Stepwise mutation of a nanobody against a bacterial monooxygenase

The starting design is a nanobody, a single antibody domain, modelled against an antibiotic biosynthesis monooxygenase from unclassified Gammaproteobacteria. Residues in both chains are numbered sequentially from the first one shown.

Target sequence: MTVVLEGYIRVPPNEIKTLRYKLQAHIEQTLDEESCLAFEVTQDDHDPGVFHVFEKFVDEEAFNAHQARIKVSEWGAVSKNVIRFYCKRREA

Starting design: QVQLQESGGGLVQPGGSLRLSCAASGRIFSTYLPSWFRQAPGKEREFVAVADSVNGFTFYADSVQGRFTVSRDDAKNTVYLQMNSLKPEDTAVYYCAIGVIRDREYKVLYWGQGTQVTVSA

Computed backbone of the complex, before any changes:
Amino acid sequence: MTVVLEGYIRVPPNEIKTLRYKLQAHIEQTLDEESCLAFEVTQDDHDPGVFHVFEKFVDEEAFNAHQARIKVSEWGAVSKNVIRFYCKRREA
Amino acid sequence: QVQLQESGGGLVQPGGSLRLSCAASGRIFSTYLPSWFRQAPGKEREFVAVADSVNGFTFYADSVQGRFTVSRDDAKNTVYLQMNSLKPEDTAVYYCAIGVIRDREYKVLYWGQGTQVTVSA
Repeated sequence: MTVVLEGYIRVPPNEIKTLRYKLQAHIEQTLDEESCLAFEVTQDDHDPGVFHVFEKFVDEEAFNAHQARIKVSEWGAVSKNVIRFYCKRREA
Repeated sequence: QVQLQESGGGLVQPGGSLRLSCAASGRIFSTYLPSWFRQAPGKEREFVAVADSVNGFTFYADSVQGRFTVSRDDAKNTVYLQMNSLKPEDTAVYYCAIGVIRDREYKVLYWGQGTQVTVSA
């Protein structure tokens, strides 16, 4: 069962610039994980503090390993104050 | 404590439209984030839409983007889902939900009873 995560994050206004600067490296590092099937983070066209998120991993173990990695990463540090609206589901 | 009541479901032909309503007990939408989910037979409940309170922001699952519109009327304690261009794959039980931001994450606290939407020729 693949794991799909879909939603958005809301970034504090004073942290938007820093988060955007670090975002590309976060995307590249996540896509380098063999178990990551899709990873998309894009800024909303109208609200600069909102970023759309779509993630797909081969299974729950892969998703949990990804979460553990980012907890101790530079991305984890720069994104500690974001608010997350995430909906997770499993797919065949 | 909190009660959510969906209405407006039914049988409709492909290409048709339906408008779902969800009435909540008390004035709770100023505190909570209302959203819509759906569950087709044999599948997990999946996100459909949310009406965020910040700047009137709305967000949709990719599968319904451009066809569904979520809105809220805080004076009536009601959230709506306008569903246009309906397809057979939209057939599901639709659930109203409300949640909060806790520990910087959205968490659903209450679910409605659900209303059936069936799209069939």

Every structure and every binding effect described here is computed; plausible as they may look, none has been measured.

The binder sits across target strands that present both greasy and charged side chains. In its framework, F37 and F47 rest on target C87, F47 also covers target F85, and E44 forms a salt bridge with target R90. The CDR2 loop supplies V50 against F85, D52 between target Y8 and R10, V54 against R10, and two aromatics, F57 over Y8 and V50 of the target and F59 over G7, Y8 and H52. In CDR3, I101 meets target I83, while R104 and Y106 make backbone-to-backbone hydrogen bonds with target R84. Y106 also lies on F85.

The first design carries F59L. In CDR2, F59 fills the space over target G7, Y8 and H52. The mutation is predicted to be strongly damaging, and the model no longer settles on a binding position. Leucine is smaller and lacks the aromatic ring, so it probably covers this patch less well. The starting design remains the best.

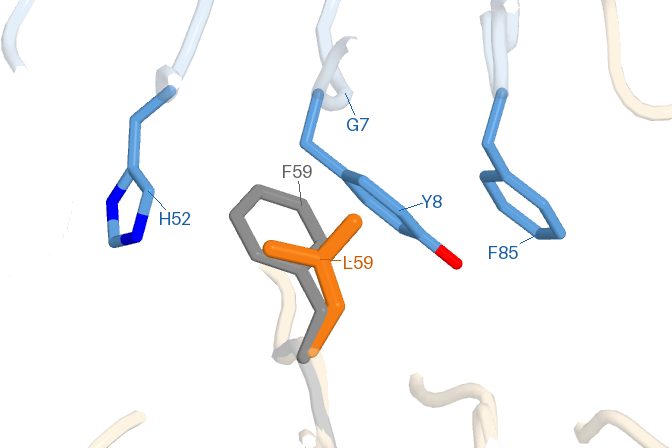
Close-up of F59L laid onto the earlier design's pose, with the old side chain gray, the new one orange, and target residues G7, Y8, H52 and F85 blue. Each close-up shows one of several predicted models, with close polar atoms joined by dashes; the text goes by what most predictions agree on, which may be fewer bonds.

The next design carries V50P, at a CDR2 position where valine lies against target F85. Predicted binding is greatly reduced, with no dependable placement of the binder. Proline stiffens the backbone and cannot donate a backbone hydrogen bond, which may disturb the loop's shape. The starting design is kept.

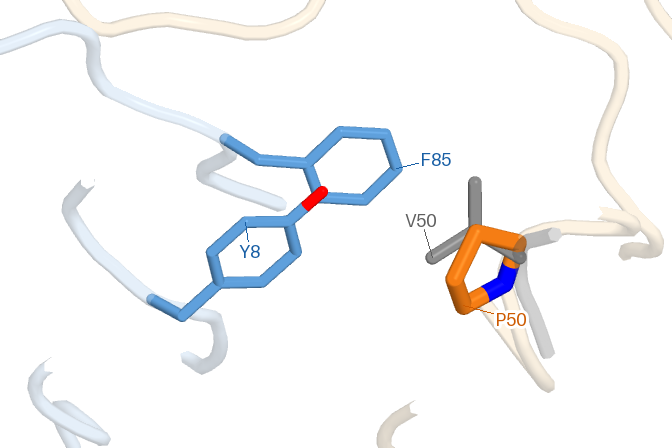
Close-up of V50P laid onto the earlier design's pose, with target residues Y8 and F85.

Y106F removes one hydroxyl group from CDR3. The original tyrosine covers target F85 and hydrogen-bonds through its backbone to the backbone of R84. Predicted binding is improved, and this becomes the best design so far. Phenylalanine keeps both contacts, and binder L33, in CDR1, now also reaches F85. A purely greasy ring may suit this greasy surface slightly better, though the change in chemistry is small.

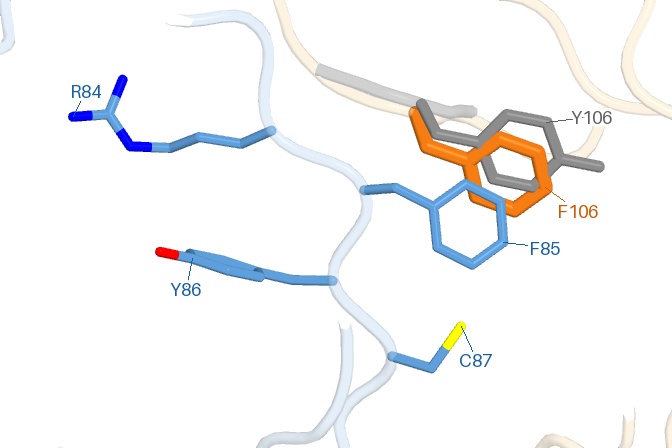
Close-up of Y106F, with target residues R84, F85, Y86 and C87.

On that background comes N55I. In CDR2, N55 only grazes target D47. The mutation is predicted to diminish binding severely, and no pose can be trusted. A greasy side chain beside an acidic one is a poor match, which may contribute. The design with F106 is retained.

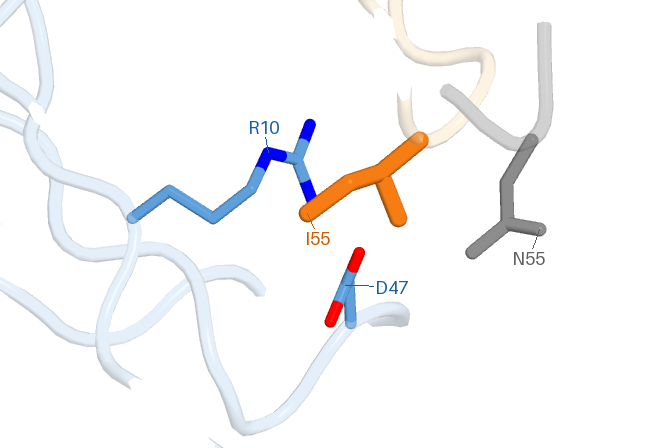
Close-up of N55I laid onto the earlier design's pose, with target residues R10 and D47.

L33R/F106R changes two binder residues that both lie on target F85; F106 also holds the backbone hydrogen bonds to R84. The pair is predicted to be strongly damaging, and the modelled interface is lost. Two positive charges replace two greasy side chains, next to a target surface that already carries arginines, so both polarity and charge are probably unfavorable. Because the mutations come together, neither can be blamed alone, and the best design is unchanged.

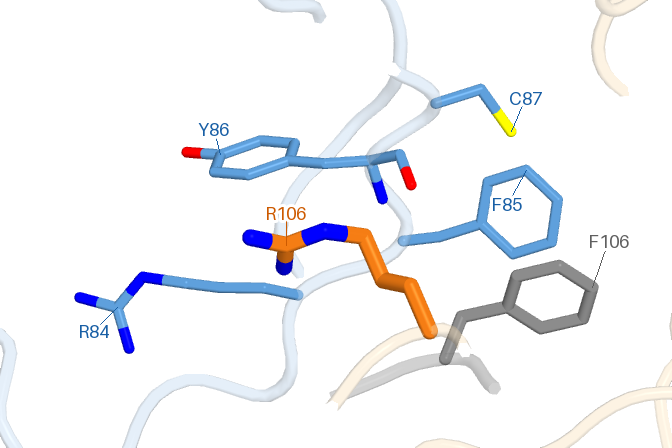
Close-up of F106R, from the design L33R/F106R, laid onto the earlier design's pose, with target residues R84, F85, Y86 and C87.

T31I alters a CDR1 residue with no lasting contact to the target. Even so, predicted binding is sharply reduced and the binder has no reliable position. The contacts do not explain this, since the threonine had none to lose. The mutation is not carried forward.

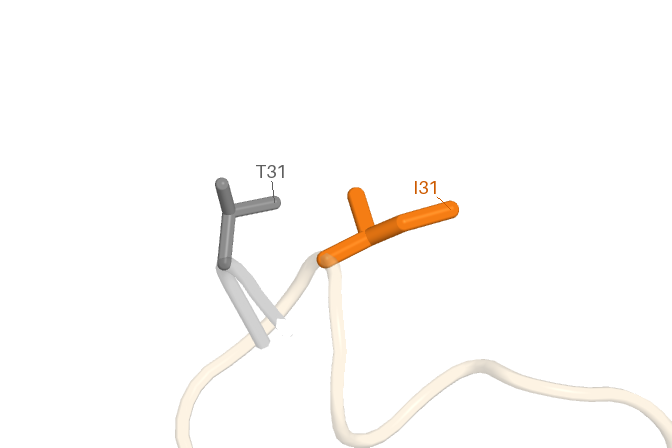
Close-up of T31I laid onto the earlier design's pose, where no target residue is close enough to be drawn.

F59L now returns, this time in the background that contains F106. F59 still covers target G7, Y8 and H52. The mutation is again predicted to be strongly damaging, with no settled pose. The altered CDR3 does not rescue it, which is consistent with a need for the aromatic ring at this position. The best design stands.

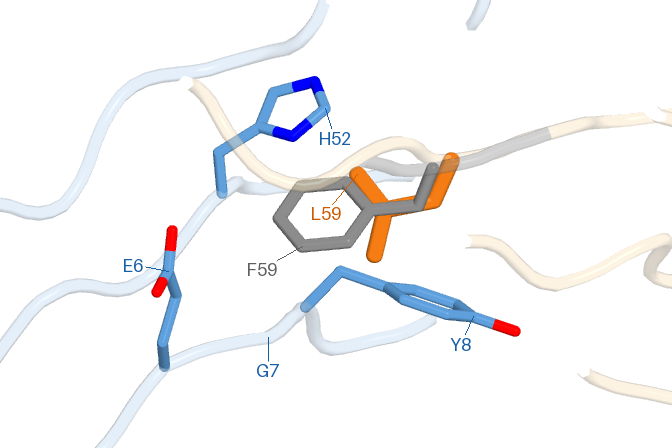
Close-up of F59L in the background with F106, with target residues E6, G7, Y8 and H52.

N55E/I101N combines a CDR2 change beside target D47 with a CDR3 change at I101, which rests on target I83. Together they are predicted to diminish binding severely, and the model finds no convincing arrangement. Asparagine is polar and a weaker partner for a greasy isoleucine, while glutamate brings a negative charge towards an aspartate. Either could matter, and this design cannot separate them. Neither is kept.

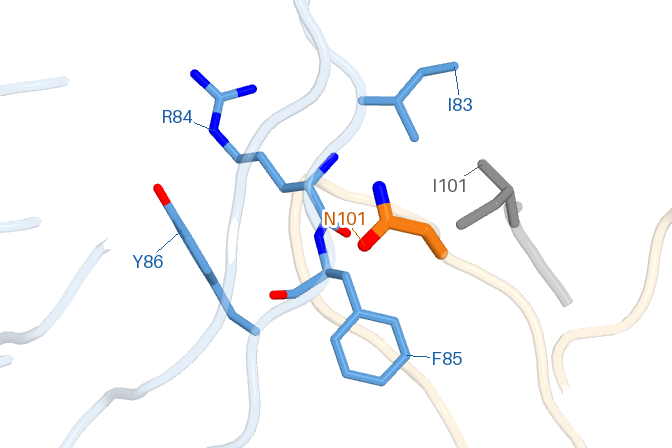
Close-up of I101N, from the design N55E/I101N, laid onto the earlier design's pose, with target residues I83, R84, F85 and Y86.

S30G trims a CDR1 serine that has no steady contact with the target. The mutation is predicted to be advantageous, and the best design so far now carries G30 as well as F106. Glycine makes no contact either. The one recorded difference lies elsewhere: binder D62 no longer sits close to the like-charged target E6. Less repulsion there might help a little, but nothing in the contacts links it firmly to position 30.

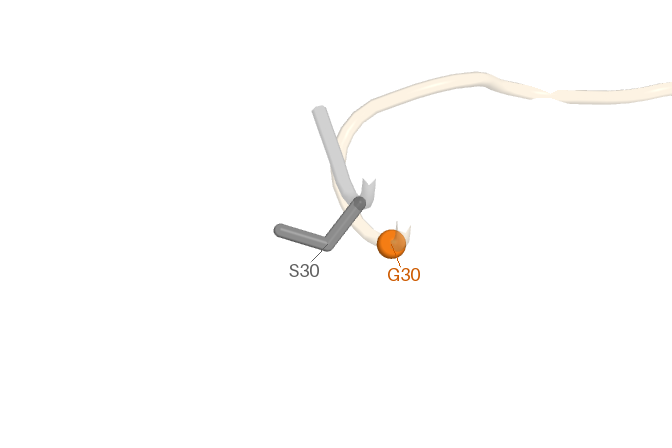
Close-up of S30G, where no target residue is close enough to be drawn.

D52Y replaces the CDR2 aspartate that hydrogen-bonds to target Y8 and forms a salt bridge with target R10. Predicted binding is greatly reduced, and the pose is lost. Tyrosine is bulkier and has no negative charge to pair with the arginine, a likely reason for the loss. D52 stays.

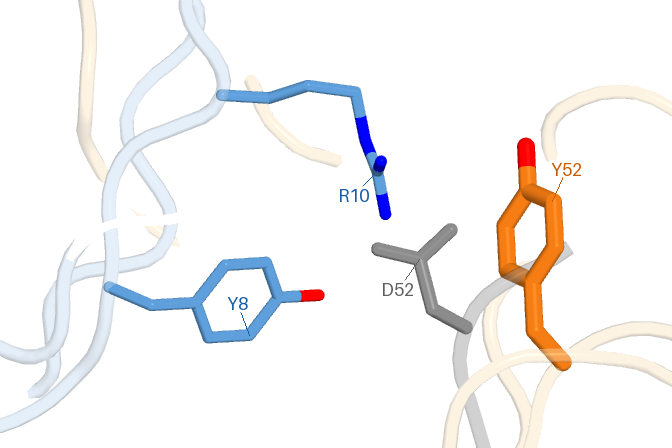
Close-up of D52Y laid onto the earlier design's pose, with target residues Y8 and R10.

R104D shortens a CDR3 side chain and reverses its charge. R104 lies along target N81 and I83, and its backbone hydrogen-bonds to that of R84. The mutation is predicted to be strongly damaging, and no position is modelled with confidence. Aspartate is too short to cover the same surface, which may be enough to account for the result. The arginine is retained.

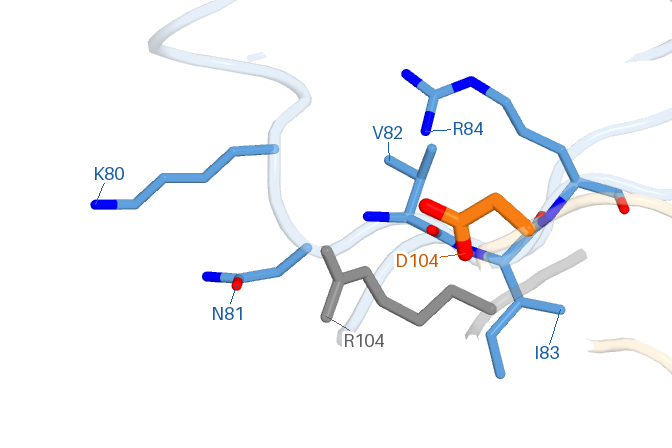
Close-up of R104D laid onto the earlier design's pose, with target residues K80, N81, V82, I83 and R84.

R104S tests the same position with a small, uncharged side chain, in place of the arginine that covers N81 and I83. This too is predicted to diminish binding severely. Serine keeps the backbone hydrogen bond to R84 but loses the contacts with N81 and I83. The backbone link alone therefore seems insufficient, and the long side chain probably contributes through its reach. The best design is unchanged.

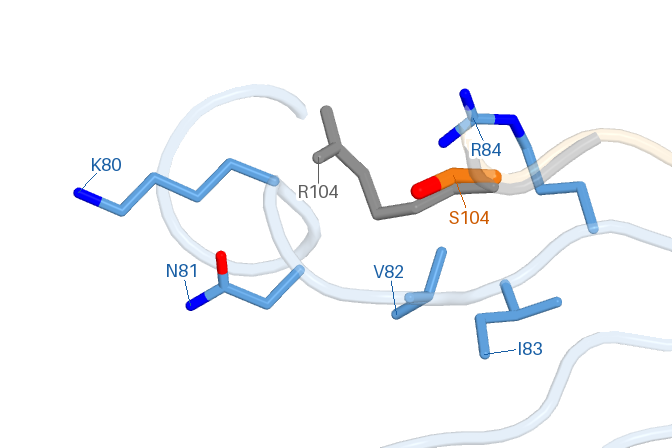
Close-up of R104S, with target residues K80, N81, V82, I83 and R84.

F57W enlarges a CDR2 ring that lies against target Y8 and V50. It is predicted to be strongly damaging, and the binding position becomes uncertain. Tryptophan remains aromatic and greasy, so its extra bulk is the likelier problem. F57 is kept.

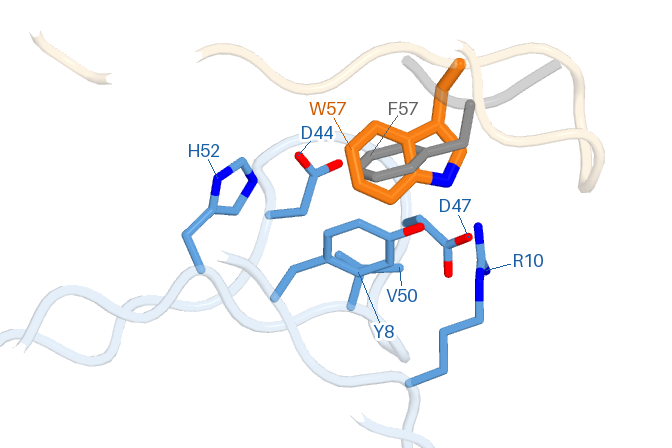
Close-up of F57W, with target residues Y8, R10, D44, D47, V50 and H52.

F57L goes the other way, replacing the same ring over Y8 and V50 with a smaller, non-aromatic side chain. Predicted binding is again greatly reduced, without a dependable pose. Set beside the tryptophan, this suggests that the site wants phenylalanine's particular size and flat shape rather than greasiness alone. The best design does not change.

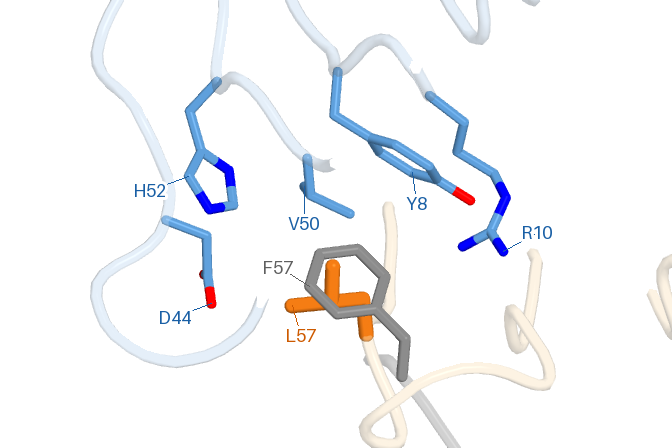
Close-up of F57L, with target residues Y8, R10, D44, V50 and H52.

D52S/F59Y changes two CDR2 residues together: the aspartate paired with target Y8 and R10, and the phenylalanine over G7, Y8 and H52. The combination is predicted to be strongly damaging, and the binder moves to a different pose. There S52 only brushes R84 and F85, while Y59 hydrogen-bonds to R10 and lies against R10 and F85. Serine cannot replace the lost salt bridge, a probable contributor, but the effect of F59Y cannot be isolated. Both original residues stay.

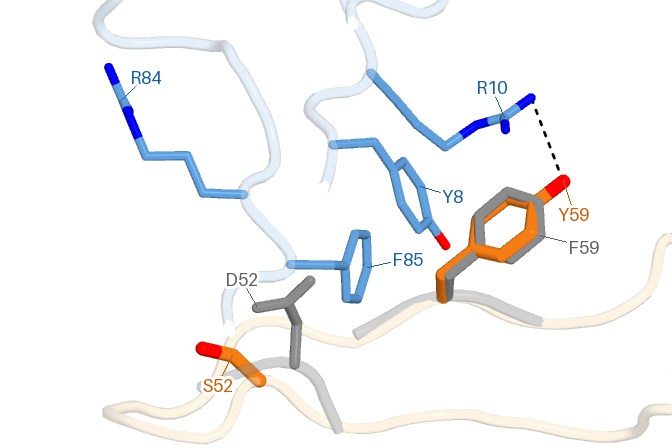
Close-up of D52S/F59Y with the old binder laid onto the new pose, with target residues Y8, R10, R84 and F85.

F59T puts a small, partly polar side chain where phenylalanine covers target G7, Y8 and H52. The mutation is predicted to diminish binding severely, and no trustworthy pose remains. Like leucine, threonine offers no ring and less surface, which fits the same explanation. F59 is retained.

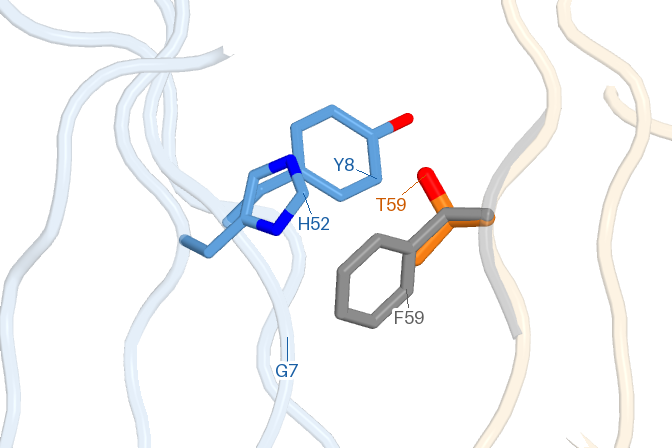
Close-up of F59T laid onto the earlier design's pose, with target residues G7, Y8 and H52.

N55D/F106Y gives CDR2 an acid at a position with no steady target contact, and restores tyrosine in CDR3, where F106 touches F85 and C87 and hydrogen-bonds through its backbone to R84. Predicted binding is improved, and the pair joins G30 in the best design so far. Y106 keeps the backbone bonds and its place on F85, and binder R104 gains contact with target V82. D55, however, sits near the like-charged D47, which should not help by itself. The contacts leave the source of the gain open, and neither mutation can claim it.

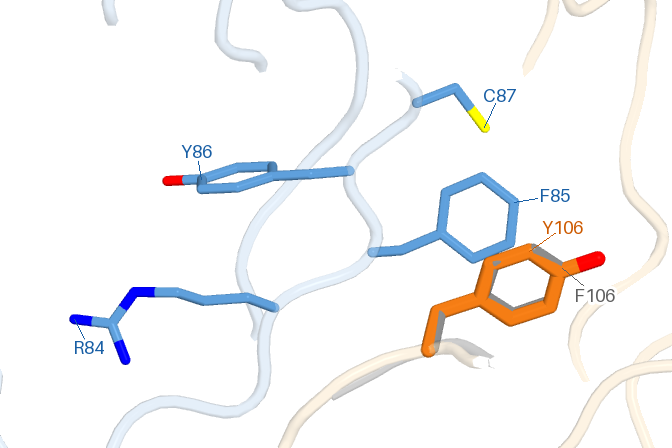
Close-up of F106Y, from the design N55D/F106Y, with target residues R84, F85, Y86 and C87.

Y106T removes the ring that covers target F85. It is predicted to be strongly damaging. Threonine keeps the backbone hydrogen bonds to R84, adds one from its side chain to the R84 backbone, and still touches F85, while R104 loses V82. An extra hydrogen bond evidently does not compensate in the model, probably because the small side chain covers less of the greasy surface. The mutation is rejected.

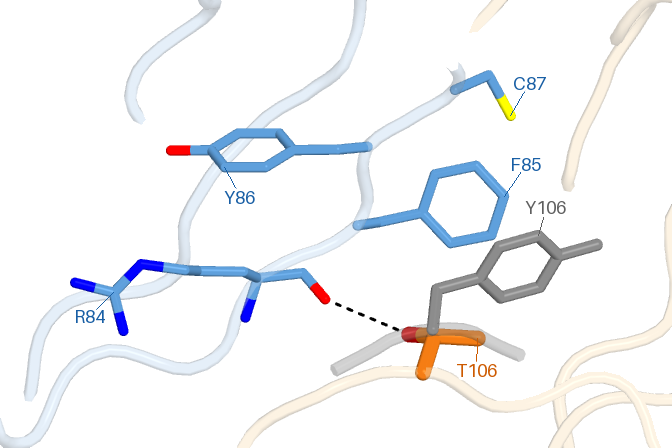
Close-up of Y106T, with target residues R84, F85, Y86 and C87.

The best design overall is therefore the one with G30, D55 and Y106. It differs from the starting design only by S30G/N55D, since position 106 has returned to tyrosine, and its predicted binding is much improved over the start.

Final design: QVQLQESGGGLVQPGGSLRLSCAASGRIFGTYLPSWFRQAPGKEREFVAVADSVDGFTFYADSVQGRFTVSRDDAKNTVYLQMNSLKPEDTAVYYCAIGVIRDREYKVLYWGQGTQVTVSA

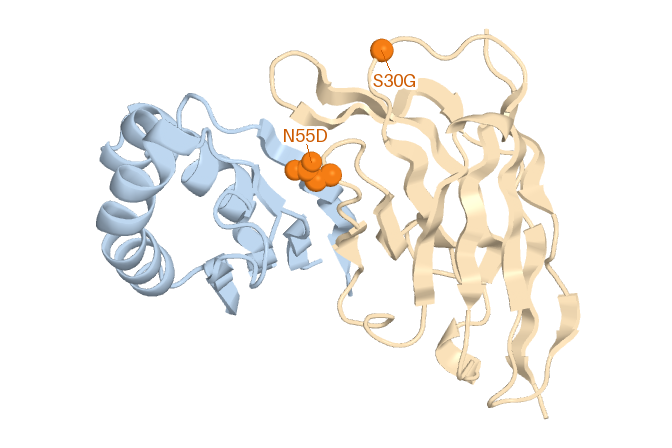
The whole final complex, with the target pale blue, the binder pale orange, and the side chains that differ from the start as orange spheres.

For this target, the predictions favor a binder that keeps its aromatic and charged anchors. Position 59 wants a phenylalanine over G7, Y8 and H52; leucine and threonine fail there, and tyrosine fails alongside D52S. Position 57 also wants phenylalanine, neither larger nor smaller. Position 106 accepts phenylalanine or tyrosine on F85, but not threonine, and arginine fails there together with L33R. D52 should keep its negative charge for R10, and R104 its long side chain along N81 and I83. V50 should not become proline, and I101 is best left greasy, though its only test was a joint one. At position 55, isoleucine is to be avoided, while aspartate is accepted in company with F106Y. E44 and F47 look important from their contacts with R90, F85 and C87, but were never varied. Positions 30 and 31 touch nothing, yet changes there shift the prediction, a reminder that contacts alone do not tell the whole story.